Biochemist: The target is the biotinyl-binding domain of acetyl-CoA carboxylase from Dictyostelium discoideum.

Target sequence: FSQEYDPSILRTSSPGKLVRYLVDDGSLVVKGTPFAEIEVMKMYMPLLVPEKGIIKFVLTEGSVMAPGAIIANLE

Starting nanobody: QLQLVESGGGLVQAGGSLRLSCTASGSIFVMGWFRQGPGKEREFVAYIRWSNGSTYYADSVKGRFTISRDNAKNTLYLQMNSLKSEDTAVYYCAAVENTPRPSGWVWGKGTRVTVSS

Computed backbone of the complex, before any changes:
């Protein structure tokens, strides 16, 4: 199996909860922008955009996430 | 409407320190610092969750920069130590408002930091 890394697919590496998006759906975001806050083991941390693009939400705020879950896409 | 006013930028020698401040007029969910160096894209520096003070740092500044807040003054700080020429940038205060439907990051006008050798 090949390693499947696609920076246009925004995933969580950790299980947890999607607390809130920090950007608007459909907006232009740049590399390094915190686009979501997640909760992992009662700690809050941001997820950062890996490259520039138009963000499109997939996961709903408040959703519980497994490792590798898709949160949003960059177009 | 959330408004942000930064201060504290200036010229500093490599190895030196500088403290930035940002006062917010409104209810804050998160605040942070971003920077844009000459010819570069704006990049994330540090972030603080307003309710509990949890912090997160970009790798390039870990151990050198400290983000903090004063809830009573609604003020964000960035203590920058061991400054390098690569830290030269316009530093932007930014925040996400604590309302039911925020419109994403609100930005300050920026404050210039120049690190000379």
């Amino acid at each position: 199996f090949s390693q499947e890394y696609d920076p246009s697919i925004l995933r969580t590496s950790s299980p947890g909860k999607l607390v809130r998006y920090l950007v608007d759906d459909g907006s232009l975001v740049v590399k390094g922008t915190p686009f979501a806050e997640i909760e992992v083991m009662k700690m809050y941390m941001p997820l950062l955009v890996p490259e520039k693009g138009i963000i499109k939400f997939v996961l709903t705020e408040g959703s519980v996430m497994a490792p590798g879950a898709i949160i949003a896409n960059l177009e | 409407q959330l408004q942000l006013v930064e201060s504290g930028g200036g010229l500093v020698q490599a190895g030196g320190s500088l403290r930035l401040s940002c006062t917010a007029s409104g209810s804050i969910f998160v605040m942070g610092w971003f920077r844009q160096g000459p010819g570069k894209e704006r990049e994330f520096v540090a972030y603080i969750r307003w309710s509990n003070g949890s912090t997160y740092y970009a790798d390039s500044v870990k151990g050198r920069f400290t983000i903090s807040r004063d809830n009573a003054k609604n003020t964000l700080y960035l203590q920058m130590n061991s400054l390098k020429s690569e830290d030269t940038a316009v530093y932007y205060c930014a925040a996400v408002e604590n309302t039911p439907r925020p419109s994403g990051w609100v930005w300050g006008k920026g404050t210039r930091v120049t690190v000379s050798s």

Structural biologist: All structures and effects on binding described here are computed predictions, not laboratory measurements.

Biochemist: What does p.Val30Tyr do to the nanobody?

Structural biologist: Binder Val30 grazes target Leu22 and Glu37. With tyrosine, predicted binding is much weaker, and no reliable bound arrangement emerges. The large ring probably lacks room here.

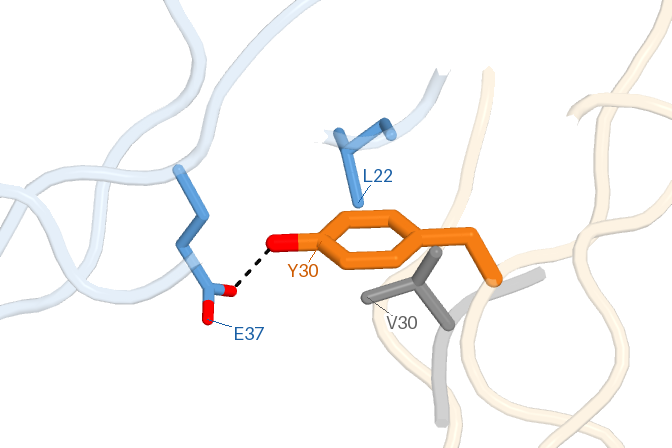
The p.Val30Tyr edit, with the old side chain gray, the new one orange, and target Leu22 and Glu37 blue. These views use one predicted model apiece and draw its polar contacts as dashes; some don't hold up in repeat predictions, and the text doesn't count them.

Biochemist: And p.Phe29Tyr, on the starting design?

Structural biologist: Binder Phe29 rests against target Arg20, Leu22 and Glu37. The edit gives a slightly better predicted binder, which becomes the running best. Tyrosine keeps those contacts and adds a hydrogen bond to Glu37, so the gain likely comes from offering the carboxylate a hydroxyl while preserving the ring.

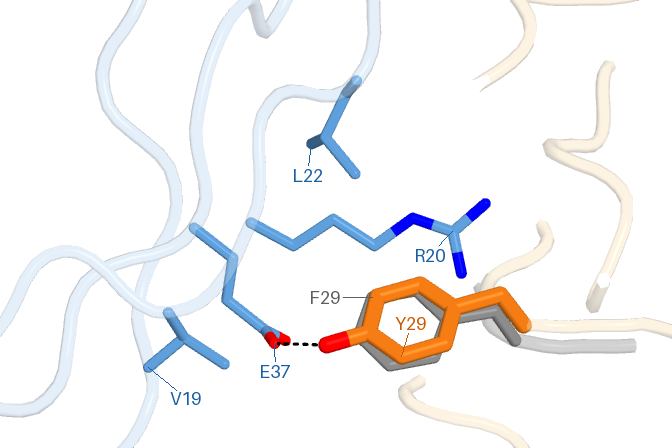
The p.Phe29Tyr edit beside target Val19, Arg20, Leu22 and Glu37.

Biochemist: What about p.Val30Ser, p.Arg49Leu and p.Trp105Met together?

Structural biologist: Binder Val30 brushes target Leu22 and Glu37, while binder Arg49 lies against target Tyr44 and forms a salt bridge with Glu37. Binder Trp105 covers target Leu22 and Pro34, hydrogen bonding to the proline's backbone. Predicted binding is weaker. The nanobody shifts: Ser30 skims target Pro34, Leu49 meets target Pro46, and Met105 meets target Thr33 and Pro34. Losing arginine's charge pairing may contribute, but this trial cannot separate the edits.

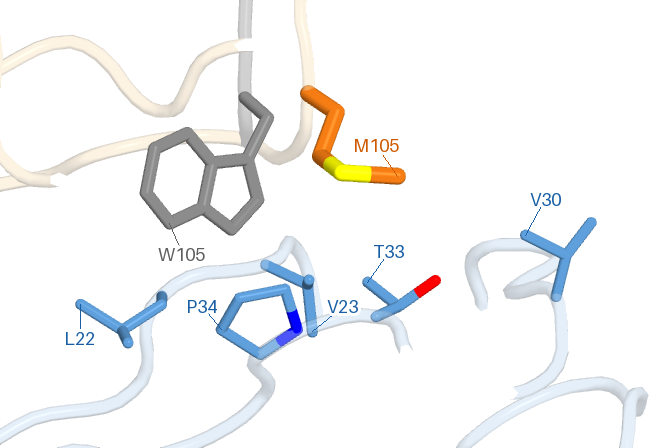
The p.Trp105Met edit with target Leu22, Val23, Val30, Thr33 and Pro34.

Biochemist: Suppose p.Trp105Met comes with p.Tyr47Val?

Structural biologist: Binder Tyr47 leans on target Pro46, and Trp105 on target Leu22 and Pro34. Predicted binding is about the same, so neither edit is kept. The nanobody again moves, placing Val47 against target Leu48 and Met105 against target Thr33 and Pro34. Flexible methionine may support an alternative hydrophobic fit.

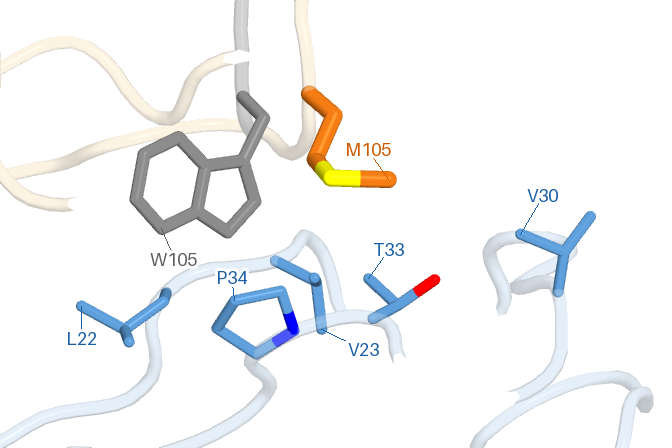
The p.Trp105Met edit among target Leu22, Val23, Val30, Thr33 and Pro34.

Biochemist: How do p.Val30Pro, p.Asn52Asp and p.Glu97Asp fare?

Structural biologist: Binder Val30 lightly touches target Leu22 and Glu37, Asn52 grazes target Tyr44, and Glu97 has a backbone hydrogen bond to target Arg20. This is a far poorer predicted binder, with no trustworthy placement. Proline might distort its loop, or the new charge at 52 might be unwelcome.

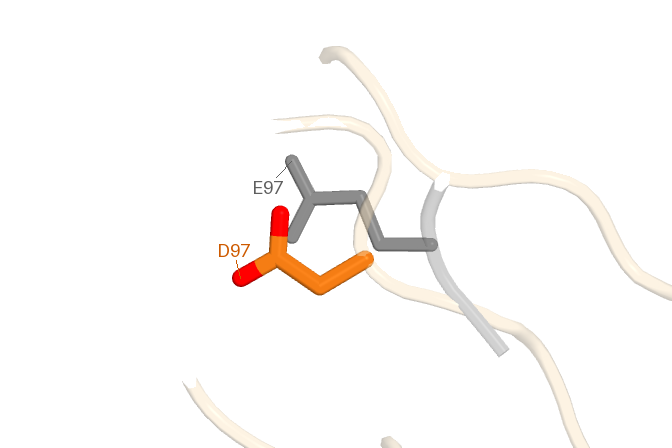
The p.Glu97Asp edit, with the old binder laid onto the new pose and no target residue close enough to draw.

Biochemist: What happens with p.Gly104Asn?

Structural biologist: Binder Gly104 just reaches target Leu22, Val23 and Asp24. Predicted binding hardly changes, and glycine stays. Asparagine only brushes Leu22, its amide finding no partner, while contacts gained and lost elsewhere may cancel.

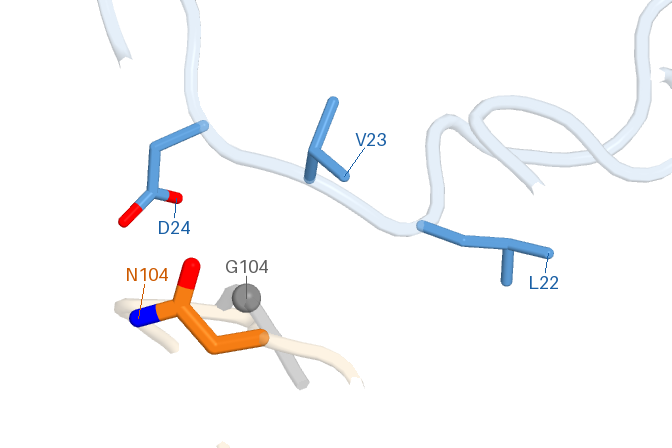
The p.Gly104Asn edit near target Leu22, Val23 and Asp24.

Biochemist: And p.Arg49Tyr with p.Asn98Gln?

Structural biologist: Binder Arg49 contacts target Tyr44 and pairs with Glu37, while Asn98 skims target Arg20. Predicted binding is much weaker, leaving no dependable complex to inspect. Both trials that remove Arg49 lose ground, which suggests its positive charge matters, though neither changes it alone.

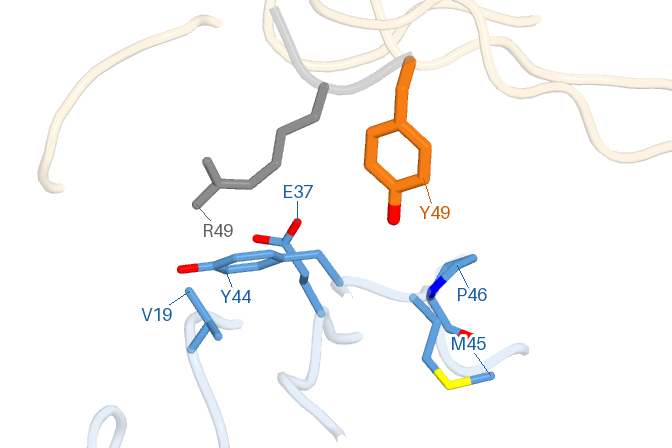
The p.Arg49Tyr edit with target Val19, Glu37, Tyr44, Met45 and Pro46.

Biochemist: What does p.Trp105Val do?

Structural biologist: Binder Trp105 spans target Leu22 and Pro34 and bonds to the latter's backbone. Valine makes a much poorer predicted binder that cannot be placed with confidence. Its short, branched side chain probably lacks the reach of tryptophan or methionine.

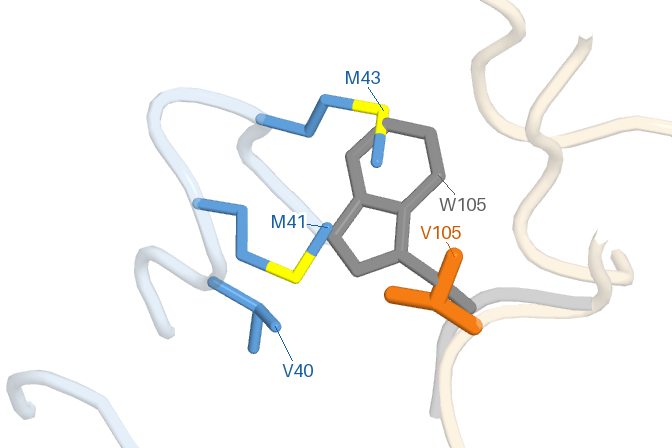
The p.Trp105Val edit, with the old binder laid onto the new pose, near target Val40, Met41 and Met43.

Biochemist: How about p.Val30Ile?

Structural biologist: Binder Val30 makes only glancing contact with target Leu22 and Glu37. Predicted binding is stronger, and this becomes the running best. Isoleucine settles against Leu22, and backbone hydrogen bonds appear from binder Gly104 to target Asp24 and from binder Trp105 to target Leu22. One extra carbon may improve the seating without tyrosine's bulk.

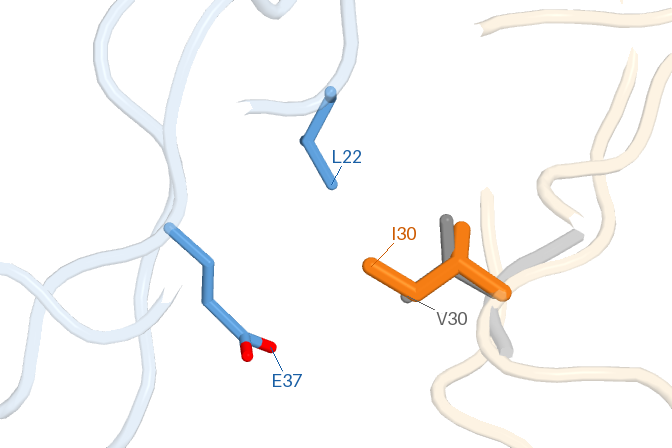
The p.Val30Ile edit beside target Leu22 and Glu37.

Biochemist: What comes of p.Ile30Ala, p.Asn52Gly and p.Glu97Asp?

Structural biologist: Binder Ile30 sits on target Leu22, Asn52 brushes target Tyr44, and Glu97 bonds through its backbone to target Arg20. The result is a better predicted binder, so all three carry forward. Asp97 keeps that bond, while Ala30 and Gly52 make no lasting contact. The bonds gained with isoleucine disappear, but binder Phe44 meets target Leu48 and binder Tyr47 hydrogen bonds to target Glu37. Smaller residues may let the nanobody settle differently.

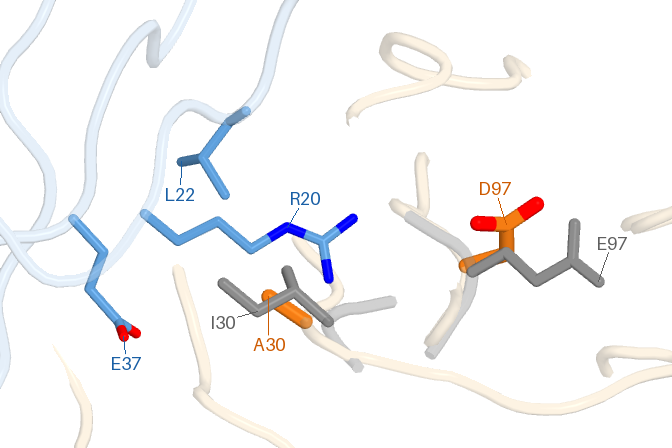
The p.Glu97Asp and p.Ile30Ala edits with target Arg20, Leu22 and Glu37.

Biochemist: And the reversal p.Asp97Glu?

Structural biologist: Binder Asp97 holds target Arg20 by a backbone hydrogen bond. Predicted binding is essentially unchanged, so aspartate stays. Glutamate makes the same bond, which plausibly depends little on side-chain length. That points to position 30, 52 or both for the preceding gain.

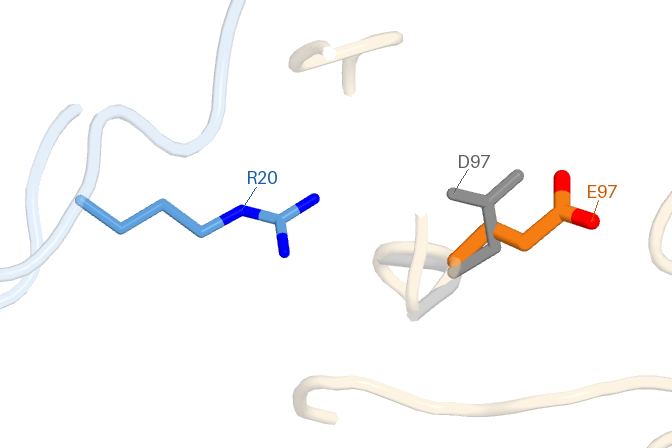
The p.Asp97Glu edit beside target Arg20.

Biochemist: What follows from p.Tyr29Asp?

Structural biologist: Binder Tyr29 lies across target Arg20, Leu22 and Glu37, hydrogen bonding to the glutamate. Predicted binding becomes far weaker, with no convincing bound position. Aspartate removes the ring and would put a negative charge near Glu37, and both probably hurt.

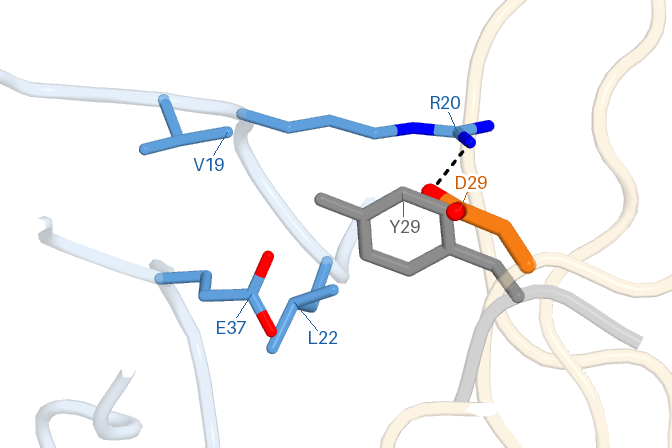
The p.Tyr29Asp edit with target Val19, Arg20, Leu22 and Glu37.

Biochemist: How does p.Trp105Phe compare?

Structural biologist: Binder Trp105 still contacts target Leu22 and Pro34, with its hydrogen bond to the proline's backbone. Phenylalanine yields a much poorer predicted binder. It keeps only the Pro34 packing, and binder Tyr29 also loses target Leu22, although target Arg20 gains polar partners. Perhaps this rigid ring can neither reproduce tryptophan's fit nor adapt as methionine does.

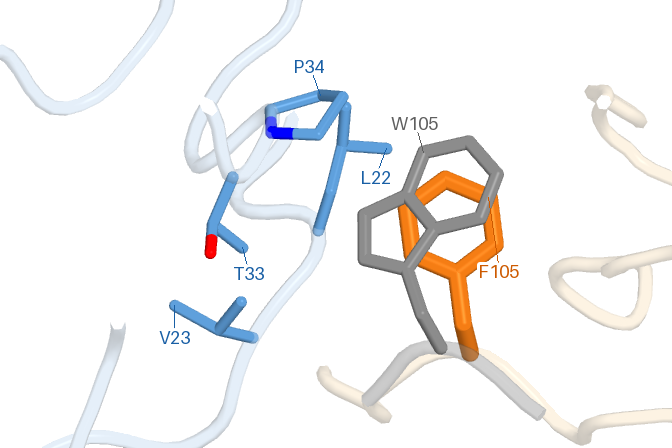
The p.Trp105Phe edit near target Leu22, Val23, Thr33 and Pro34.

Biochemist: What about p.Tyr56His?

Structural biologist: Binder Tyr56 rests on target Met45 and Pro46. The variant is a comparable predicted binder and is not kept. Histidine retains only Pro46, but binder Ser103 gains hydrogen bonds to target Arg20 and the Tyr21 backbone, possibly offsetting the smaller ring.

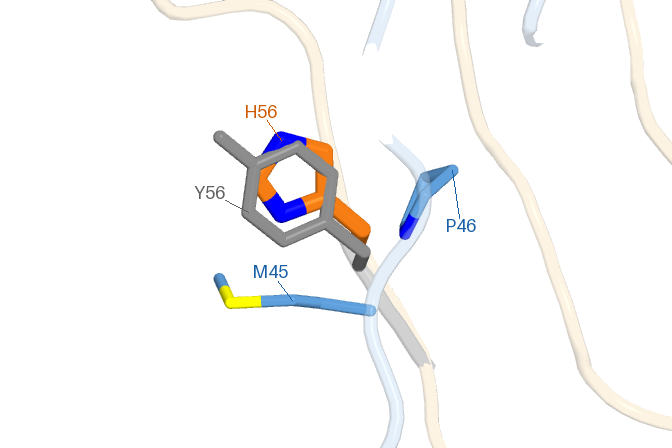
The p.Tyr56His edit beside target Met45 and Pro46.

Biochemist: And p.Tyr29Asp combined with p.Ser51Asp and p.Thr99Gly?

Structural biologist: Binder Tyr29 engages target Arg20, Leu22 and Glu37. Binder Ser51 has no consistent contact, and Thr99 has a backbone hydrogen bond to target Arg20. Predicted binding is much weaker, and the placement is uncertain. Asp29 alone has a similar effect, so it could suffice to explain this.

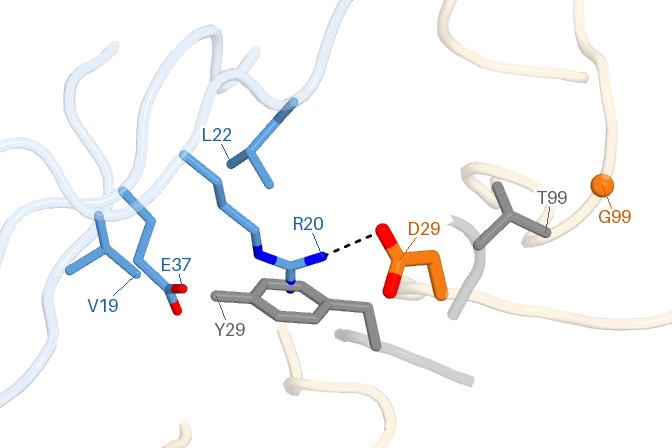
The p.Tyr29Asp and p.Thr99Gly edits with target Val19, Arg20, Leu22 and Glu37.

Biochemist: What does p.Ser54Phe change?

Structural biologist: Binder Ser54 touches target Tyr44. Predicted binding stays about level, and serine remains. Phenylalanine reaches target Met43 as well, but binder Arg101 comes near the like-charged target Arg20 while gaining contacts with Tyr21. These mixed changes offer no clear explanation.

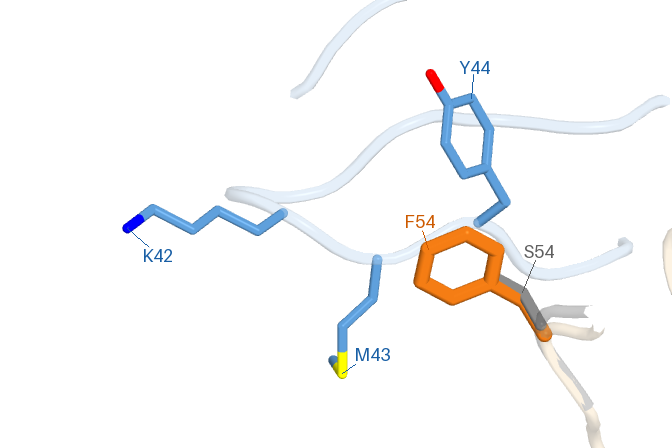
The p.Ser54Phe edit near target Lys42, Met43 and Tyr44.

Biochemist: How do p.Val96Glu, p.Gly104Leu and p.Trp105Lys turn out?

Structural biologist: Binder Val96 and Trp105 both press on target Leu22, the tryptophan also holds target Pro34, and Gly104 skims target Leu22 and Val23. This is a far poorer predicted binder, without a credible docked arrangement. Burying charges against that hydrophobic patch is probably costly, though no single edit can be blamed.

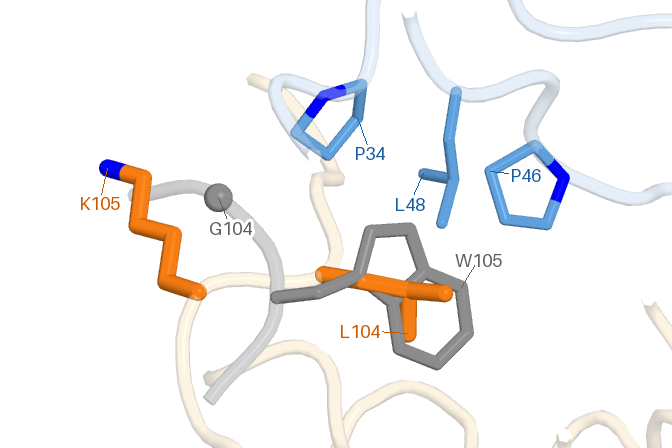
The p.Trp105Lys and p.Gly104Leu edits, with the old binder laid onto the new pose, near target Pro34, Pro46 and Leu48.

Biochemist: What about p.Asp97Glu with p.Gly104Asn?

Structural biologist: Binder Asp97 has its backbone bond to target Arg20, and Gly104 grazes target Leu22 and Val23. Predicted binding is stronger, making this the running best. Glu97 keeps its bond, Asn104 hydrogen bonds to target Ser27 and the Asp24 backbone, and binder Trp105 adds a bond to the target's Leu22 backbone. Since Glu97 alone is neutral, asparagine likely drives the gain. It makes no difference earlier, alongside binder Val30 and Asn52, so its benefit seems to depend on context.

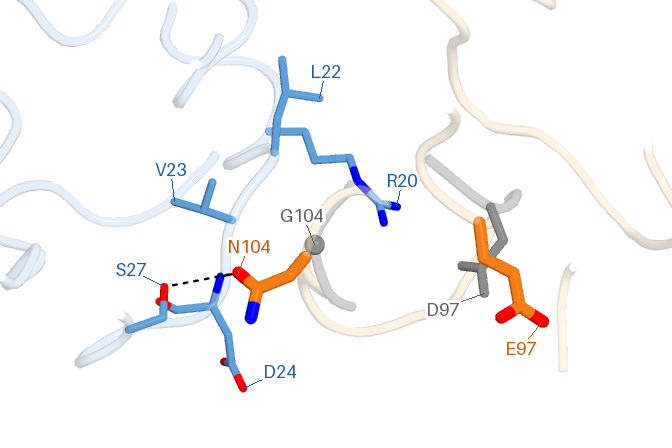
The p.Gly104Asn and p.Asp97Glu edits with target Arg20, Leu22, Val23, Asp24 and Ser27.

Biochemist: And p.Ser54Tyr, p.Tyr56Leu and p.Asn104Thr?

Structural biologist: Binder Ser54 brushes target Tyr44, Tyr56 covers target Met45 and Pro46, and Asn104 bonds to target Asp24 and Ser27. Predicted binding is much weaker. Tyr54 and Leu56 lie against the same partners as their predecessors, but Thr104 merely grazes target Leu22 and Asp24. Losing the amide's hydrogen bonds is a plausible cause, though the other edits may contribute.

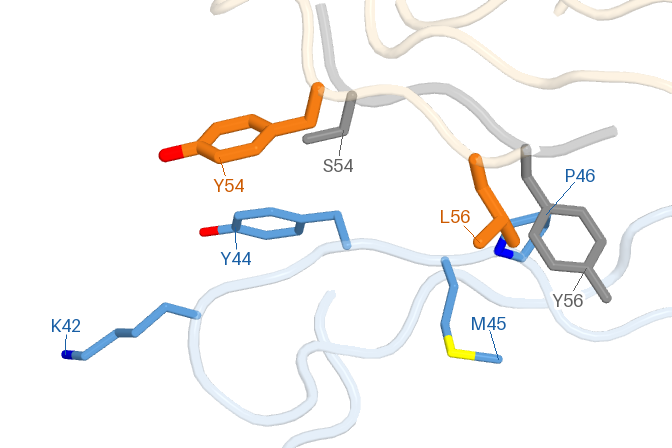
The p.Tyr56Leu and p.Ser54Tyr edits near target Lys42, Tyr44, Met45 and Pro46.

Biochemist: Which design is best overall?

Structural biologist: The one carrying p.Phe29Tyr, p.Val30Ala, p.Asn52Gly and p.Gly104Asn. It is a far better predicted binder than the start, with a confidently modelled interface.

Its sequence: QLQLVESGGGLVQAGGSLRLSCTASGSIYAMGWFRQGPGKEREFVAYIRWSGGSTYYADSVKGRFTISRDNAKNTLYLQMNSLKSEDTAVYYCAAVENTPRPSNWVWGKGTRVTVSS

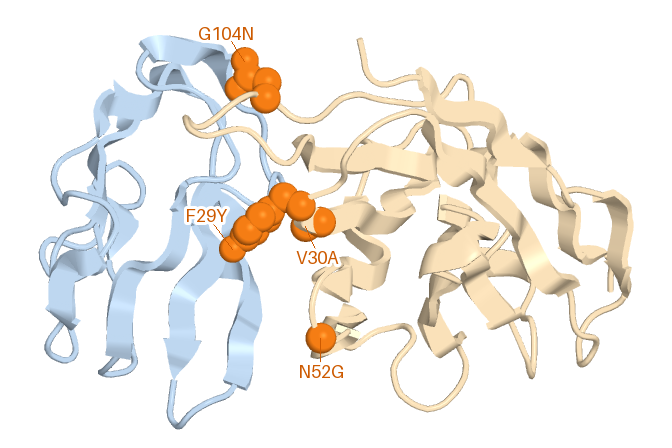
The whole final complex, with the target pale blue, the binder pale orange and side chains that differ from the start as orange spheres.

Biochemist: What does this target want from a binder?

Structural biologist: The predictions favor hydrophobic cover for target Leu22 and Pro34, supplied by binder Trp105 with help from Val96, Phe34 and Phe44. Around target Glu37 they favor hydrogen bond donors and a positive charge: binder Tyr29, Tyr47 and Arg49. Binder Asn104 can add an amide for target Asp24 and Ser27, seen here with small residues at 30 and 52. Binder positions 97 and 99 hold target Arg20 through the backbone, and either acidic residue serves at 97. Position 54 tolerates phenylalanine, and 56 histidine.

They argue against aspartate at 29, a bulky ring at 30, and valine or phenylalanine at 105. Less certainly, because those edits come in groups, they also discourage removing Arg49 or putting charges against the target's hydrophobic patch.